# Designing a minibinder against an acidic, loop-rich plant protein surface

## The target and its site

The target is OLC1v1023751C1, a protein from Rubiaceae, the coffee family. The sequence used here may be only one domain of it.

Target sequence: MEYKRGDRVEVIDSEEGFEGSYYGAVIVTKLNGDEYIVTYDTLLKEDLSGPLREVVEADNLRPKPPPPEGDQPTRYRLYQSVDVFHNDGWWVGRIIGKIGSVYNVFFDSTQEELPYGVEALRIHQDWVDGTWVTPAVKKLEIKS

The binder is a 70-residue minibinder that meets the target with its first helix, its second helix and the loop that follows.

Starting binder sequence: MSEERIRELAERMLGLEKAFERGLRRSGLPPAEELSLEEQAEAYGRIFPMFAQYSVEELVEVIREAARRR

Folding the sequences together gives this model.
Amino acid sequence: MEYKRGDRVEVIDSEEGFEGSYYGAVIVTKLNGDEYIVTYDTLLKEDLSGPLREVVEADNLRPKPPPPEGDQPTRYRLYQSVDVFHNDGWWVGRIIGKIGSVYNVFFDSTQEELPYGVEALRIHQDWVDGTWVTPAVKKLEIKS
Amino acid sequence: MSEERIRELAERMLGLEKAFERGLRRSGLPPAEELSLEEQAEAYGRIFPMFAQYSVEELVEVIREAARRR
Repeated sequence: MEYKRGDRVEVIDSEEGFEGSYYGAVIVTKLNGDEYIVTYDTLLKEDLSGPLREVVEADNLRPKPPPPEGDQPTRYRLYQSVDVFHNDGWWVGRIIGKIGSVYNVFFDSTQEELPYGVEALRIHQDWVDGTWVTPAVKKLEIKS
Repeated sequence: MSEERIRELAERMLGLEKAFERGLRRSGLPPAEELSLEEQAEAYGRIFPMFAQYSVEELVEVIREAARRR
């Protein structure tokens, strides 16, 4: 897939510690090869002069996920894969419970459970060979 | 917070040192060695969801333990 200037994308962060995170950005331009310059929505340059810009390989980009049909969901199912908005990025987790209006979200990468309100959540979708795929609901896999 | 939990979190923090420095740069913050322990603790909670549930005081204890293990 080829991105164009102004396309809304997410940077897939694969560095240790950031696995399962997505950071919103906009395509500035394509470079030679499969690289692009992006401007991040919220991350900043070190000198605080403005939004961070980076050269990112196409393999570390995906389009911004489409919104779900209709409005954002008001409820999520047990074991549904979700993304949690934390500070500047989306982090993949899975619903493991709900108490009142607060969901308990489990993060496979850290094996931690954290509480989030519905406003911090979105349905998790994978970008696979040019197609959006919603993961099937399945039980947690506990890393031994 | 129990001693066992502090040790567990410190071990995770050691594994995140490079990621933490990257997170500081991307947040417009100085390197960890230029921050107070309290400032480092605050940054950990902002950068990584897993640390957001802990107080600054709790995370300072974890940072001190990580330093001992280093």

The site combines strands and loops, and two features dominate it. One is negative charge: Asp13, Glu15 and Glu16 in one loop, Glu46 and Asp88 in others, and Glu54, Glu112 and Glu113 on strands. The other is a scattering of greasy and aromatic residues, including Phe18, Leu43, Leu52, Trp91 and Leu114.

The starting binder answers both. Arginines at positions 5, 12, 22 and 26 of its first helix pair with target acids. Ala19 and Ile47 lie against target Phe18, Pro49 sits against target His86 and Trp91, and Met50 rests on target Thr110.

Every structure and every binding effect described here is computed, not measured, and any of them could be wrong. Each variant below changes the current lead, and a mutation is kept only if the prediction improves.

## From the first helix to the proline loop

The first variant carries p.Gly15Gln, midway along helix 1. It is predicted to be harmless, with no real change in binding. Gly15 makes only slight contact with target Glu16, and Gln15 does no more. The longer, polar side chain finds no new partner, which probably explains the flat result. The lead keeps Gly15.

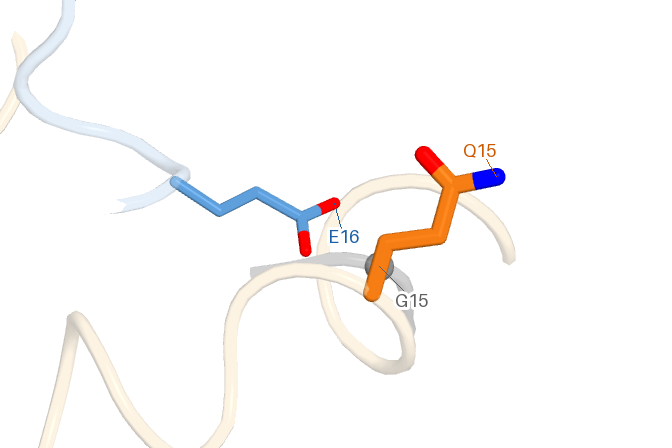
p.Gly15Gln, with the old side chain in gray, the new one in orange and target Glu16 in blue. In every panel, a dashed line is a polar contact in that particular model; only those that persist from model to model count as bonds in the text.

Next comes p.Arg46Tyr, in helix 2 beside the target loop holding Asn87 and Asp88. This mutation is predicted to be helpful. Arg46 touches the target only through its backbone, which hydrogen-bonds to Asn87. With Tyr46, the backbone bonds to both His86 and Asn87, while the residue also lies against Asn87 and Asp88 and hydrogen-bonds to Asp88. A likely reason is that tyrosine offers both a broad aromatic surface and a polar hydroxyl. Tyr46 joins the lead.

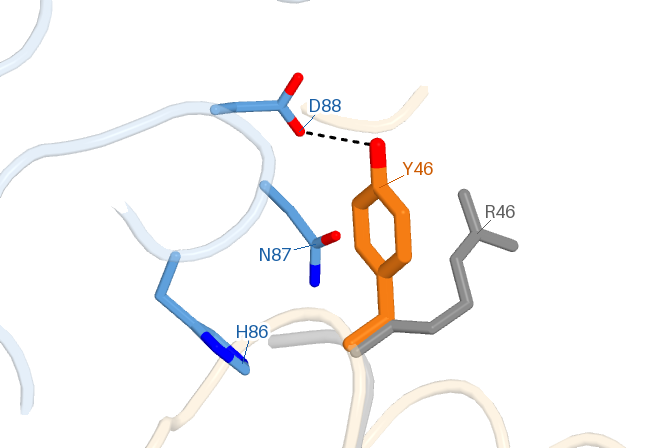
p.Arg46Tyr, with target His86, Asn87 and Asp88.

The third variant has p.Pro49Gly, in the loop after helix 2, and the mutation is predicted to be strongly harmful. Pro49 rests against target His86 and Trp91. For the glycine variant, the model finds no placement it can trust, so there are no new contacts to read. Glycine has no side chain to cover those two aromatic residues, and that loss may be what hurts. Pro49 stays.

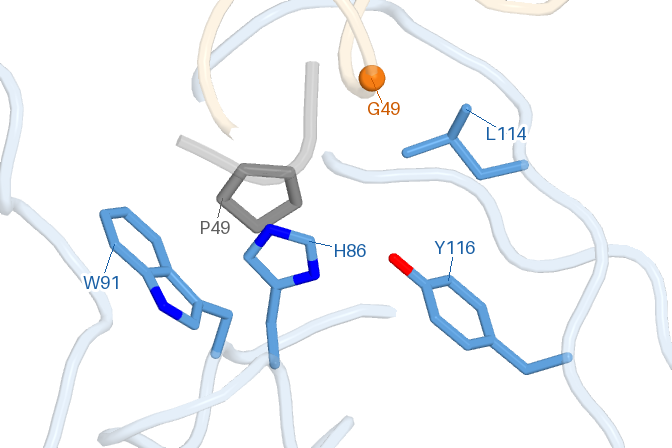
p.Pro49Gly, with the variant laid onto the earlier design's pose and target His86, Trp91, Leu114 and Tyr116 drawn.

## Around Leu43, His86 and Phe18

In the next variant, p.Arg26Leu alters a residue near the end of helix 1, and the predicted effect is severely harmful. Arg26 does several jobs in the lead: it forms a salt bridge with target Asp13, lies along Tyr23, Leu43 and Leu52, and shares a backbone hydrogen bond with Leu44. Leucine could still suit the greasy neighbors, but it has no charge to offer Asp13, a plausible cause of the damage. The binding pose is no longer predicted with confidence, and Arg26 remains.

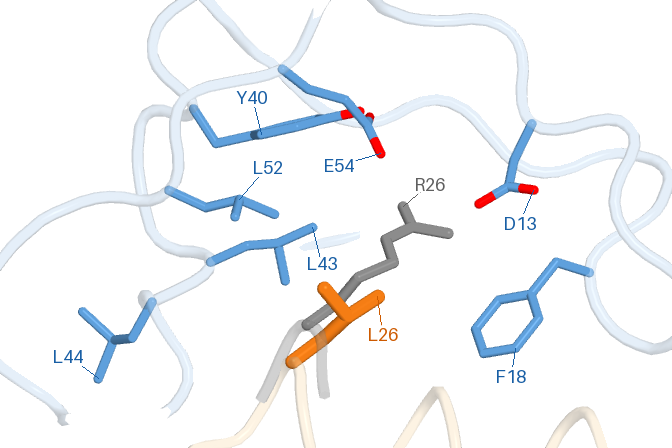
p.Arg26Leu, with target Asp13, Phe18, Tyr40, Leu43, Leu44, Leu52 and Glu54.

The mutation p.Gly45Ala, in helix 2 right beside Tyr46, is predicted to be helpful. The contacts do not explain why. Residue 45 hydrogen-bonds to target His86 through its backbone both before and after, and a few contacts elsewhere actually disappear: Leu16 with Gly17, Arg22 with Glu15, and Arg26 with Tyr23. Alanine generally favors a helix more than glycine does, so the benefit may lie in a steadier binder. Ala45 is carried forward with Tyr46.

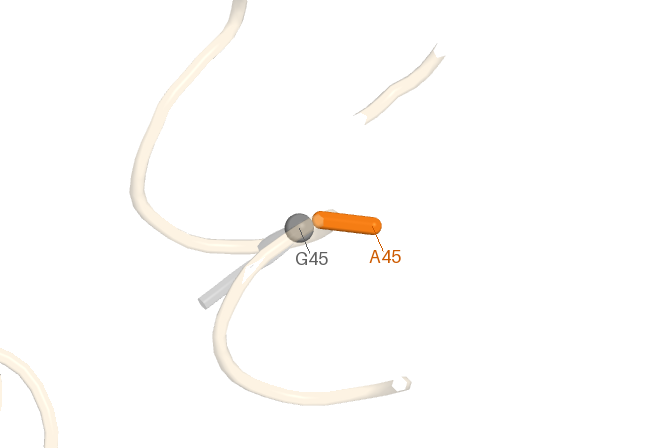
p.Gly45Ala, where no target residue is close enough to be drawn.

Then p.Ala19Ile enlarges a side chain in the middle of helix 1, facing target Phe18. It is predicted to be very harmful. Ala19 fits against Phe18 in the lead, whereas the isoleucine variant has no reliable predicted pose. Greasy character is kept here and only bulk is added, so the simplest inference is that space beside Phe18 is tight. The lead holds on to Ala19.

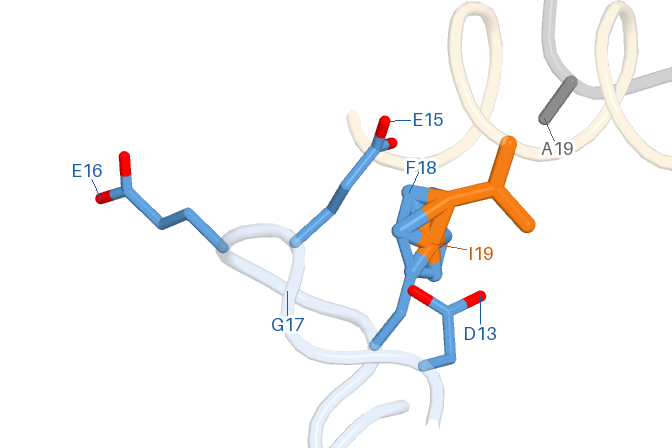
p.Ala19Ile, with target Asp13, Glu15, Glu16, Gly17 and Phe18.

## The ends of the first helix and the loop beyond

At the start of helix 1, p.Arg5Tyr is predicted to be harmless. Arg5 forms a salt bridge with target Glu112, while Tyr5 only grazes that residue. Losing the charge pair without a predicted penalty suggests that it adds little here, perhaps because Arg12 also pairs with Glu112. With nothing gained, Arg5 stays in the lead.

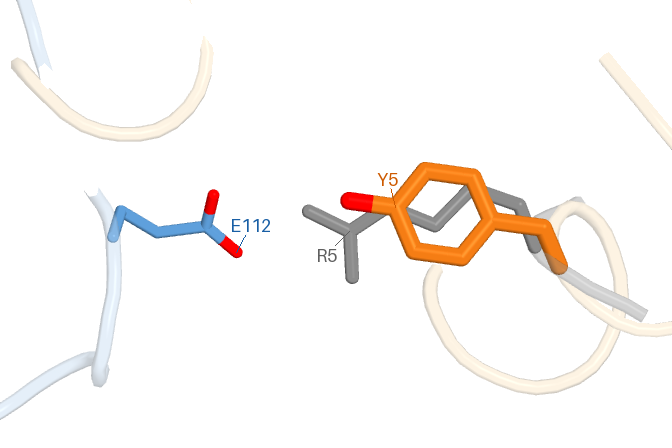
p.Arg5Tyr, with target Glu112.

Towards the other end of the helix, p.Arg25Tyr is predicted to be strongly harmful. Arg25 lies against target Glu46; Tyr25 turns to Leu52 instead. Other contacts even appear, with Leu16 reaching Gly17, Arg22 meeting Phe18 and Arg26 touching Tyr23, yet they do not rescue the variant. Giving up a positive charge beside an acid is a reasonable suspect. Arg25 is retained.

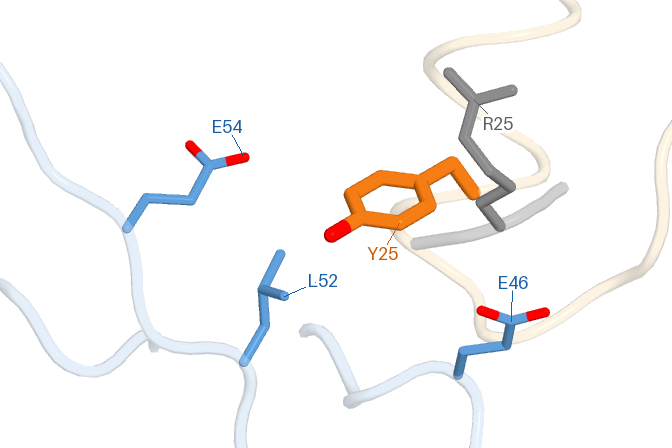
p.Arg25Tyr, with target Glu46, Leu52 and Glu54.

The mutation p.Glu34Pro falls in the loop between the helices, away from the target, and is predicted to be highly harmful. Glu34 has no steady target contact to lose, so the interface offers no explanation. Proline restricts the backbone, and it may disturb how the binder holds its own shape. No dependable pose is predicted, and the lead keeps Glu34.

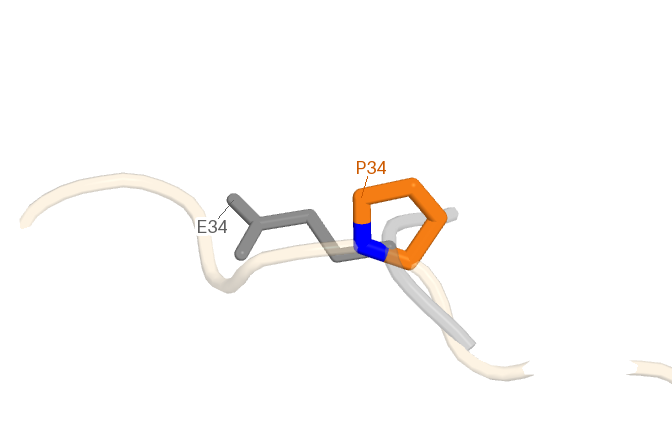
p.Glu34Pro, with the variant laid onto the earlier design's pose and no target residue close enough to be drawn.

## Phe18 and the stretch from Thr110 to Glu112

Back in helix 2, p.Ile47Ser changes the residue that meets target Phe18 from the opposite helix to Ala19. The prediction is strongly harmful. Ile47 covers Phe18 with a greasy side chain, and serine is both smaller and polar, so it probably makes a poor partner for an aromatic ring. The model no longer gives a pose worth trusting. Ile47 is kept.

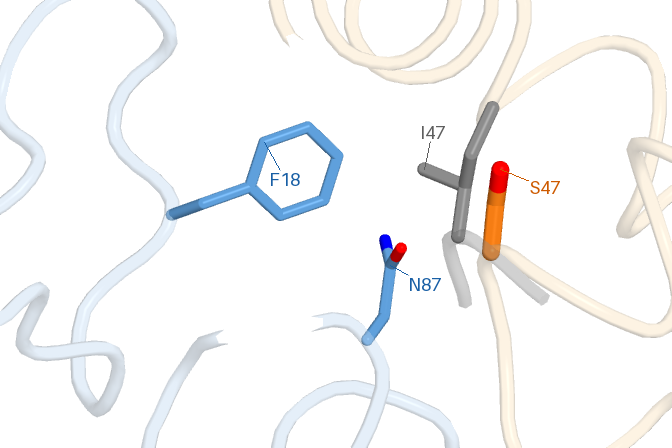
p.Ile47Ser, with target Phe18 and Asn87.

In the loop after helix 2, p.Met50Glu is also predicted to be very harmful. Met50 lies against target Thr110 and Glu112, and Glu50 keeps only the Thr110 contact. Arg12 loses both its hydrogen bond to the backbone of Thr110 and its salt bridge with Glu112. Gains elsewhere, Arg22 with Glu15 and Phe48 with Gly17, do not make up for this. A negative side chain placed near Glu112 would be expected to meet repulsion. Met50 stays put.

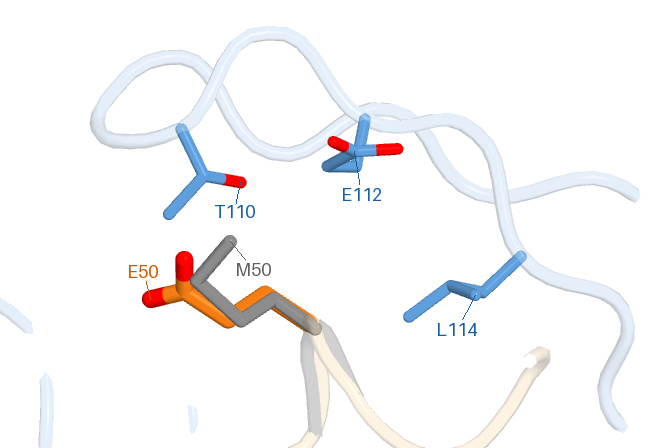
p.Met50Glu, with target Thr110, Glu112 and Leu114.

## Asp88, Phe18 and Glu112

Near the end of helix 1, p.Ser27Arg is predicted to be helpful. Ser27 just brushes target Leu44 and Asp88. Arg27 forms a salt bridge with Asp88 and lies along Leu43. Its neighbor Arg26 gains a hydrogen bond to Tyr40 and a salt bridge with Glu54, though it gives up Leu43, and Tyr46 loses its hydrogen bond to Asp88. A long, positive side chain near an acid is the likely source of the benefit. Arg27 joins Tyr46 and Ala45 in the lead.

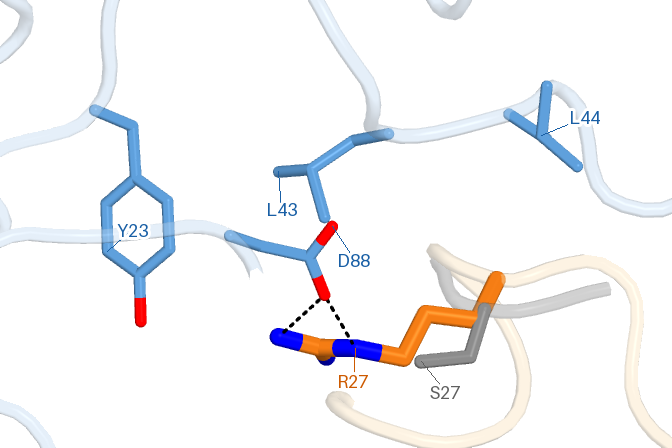
p.Ser27Arg, with target Tyr23, Leu43, Leu44 and Asp88.

With that lead in place, p.Ile47Asn revisits the residue facing Phe18, and it is predicted to be badly harmful. This time the pose can be read. Asn47 makes only faint contact with target Phe18, Tyr23, His86 and Trp91, and Arg27 loses both Leu43 and Asp88. As with serine, a polar side chain seems a poor substitute for greasy cover over Phe18. Ile47 remains.

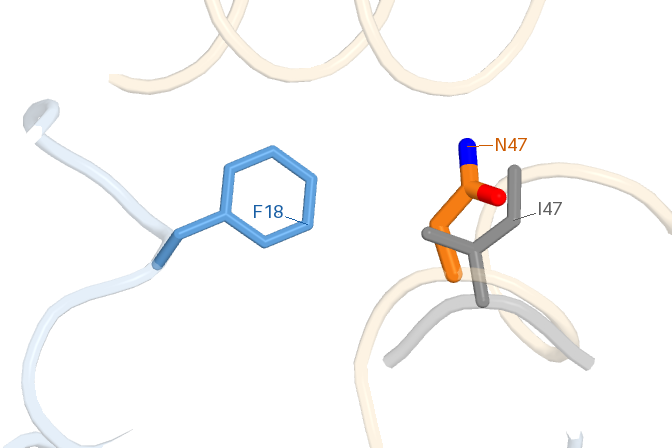
p.Ile47Asn, with target Phe18.

The mutation p.Arg27Met tests the new arginine, and the outcome is predicted to be strongly harmful. The salt bridge with Asp88 and the contact with Leu43 both go, leaving Met27 with a light touch on Leu44 and Leu48. Methionine is fairly long but uncharged, so length alone does not seem to be enough. Arg27 is kept.

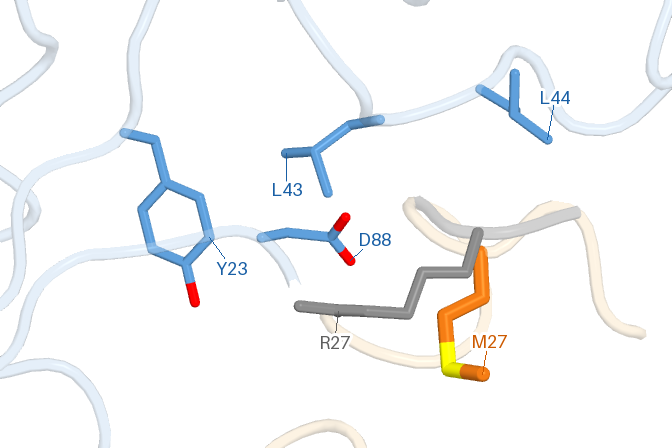
p.Arg27Met, with target Tyr23, Leu43, Leu44 and Asp88.

At the same position, p.Arg27Ile is predicted to be just as clearly harmful. Ile27 skims Leu43, Leu44 and Asp88 without a firm hold on any of them. Tyr46 regains its hydrogen bond to Asp88, but Arg26 loses its salt bridge with Glu54. Again a greasy side chain cannot replace the charge pair. The lead is unchanged.

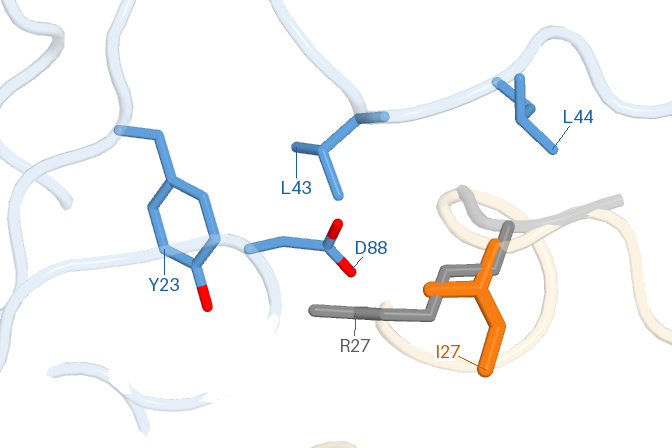
p.Arg27Ile, with target Tyr23, Leu43, Leu44 and Asp88.

At the start of helix 1, p.Arg5Glu reverses a charge opposite target Glu112. Even so, it is predicted to be harmless. The salt bridge disappears and Glu5 makes no steady contact with the target. It may simply stay clear of Glu112, which fits the tolerance already seen with tyrosine. Arg5 is left in place.

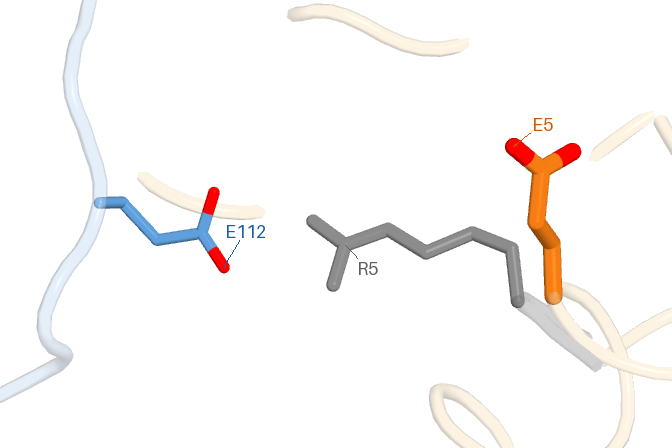
p.Arg5Glu, with target Glu112.

Finally, p.Arg27Trp puts a large aromatic residue near Asp88, and it is predicted to be severely harmful. No confident placement emerges, so its contacts cannot be judged. Like methionine and isoleucine, tryptophan lacks the positive charge that Asp88 appears to reward. Arg27 stays.

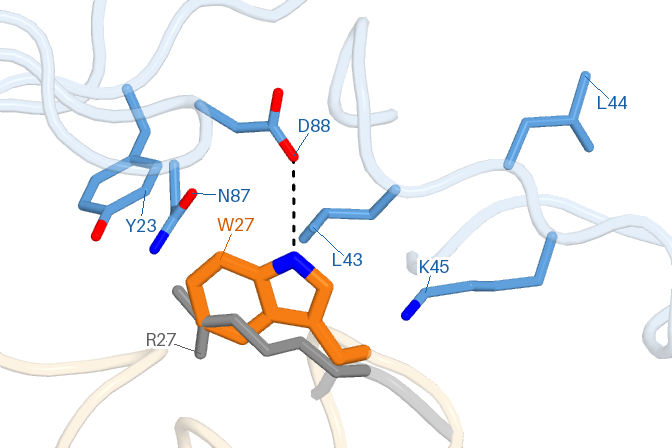
p.Arg27Trp, with target Tyr23, Leu43, Leu44, Lys45, Asn87 and Asp88.

The best design overall is therefore the starting binder with p.Arg46Tyr, p.Gly45Ala and p.Ser27Arg. Together they give a predicted improvement that is large, and the modelled interface is confident.

Final binder sequence: MSEERIRELAERMLGLEKAFERGLRRRGLPPAEELSLEEQAEAYAYIFPMFAQYSVEELVEVIREAARRR

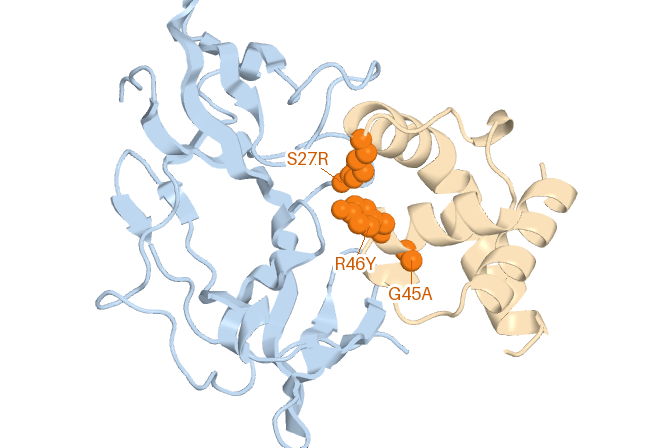
The whole final complex, with the target in pale blue, the binder in pale orange and the side chains that differ from the start as orange spheres.

## What this target wants from a binder

The predictions favor positive charge along the far end of helix 1. Arg25, Arg26 and Arg27 lie near target Glu46, Asp13, Glu54 and Asp88, and every uncharged replacement tried for these arginines is predicted to be strongly harmful. At position 27, the original serine is also predicted to be weaker than arginine. Arg12 and Arg22 pair with acids too, but no variant tests them directly.

Not every charge pair matters equally. Position 5 accepts tyrosine or even glutamate without a predicted cost, so it looks free for other uses. Position 15 seems similarly relaxed, at least towards glutamine.

Around Phe18, the predictions favor a small residue at 19 and a greasy one at 47. Isoleucine looks too large for the first, and serine and asparagine too polar for the second. Proline at 49 suits His86 and Trp91 better than glycine does, and uncharged methionine at 50 is preferred to glutamate near Glu112.

In helix 2, tyrosine at 46 is favored over arginine beside Asn87 and Asp88, and alanine at 45 over glycine, though the contacts do not show why. Proline at 34 is best avoided, a reminder that a residue far from the target can still matter.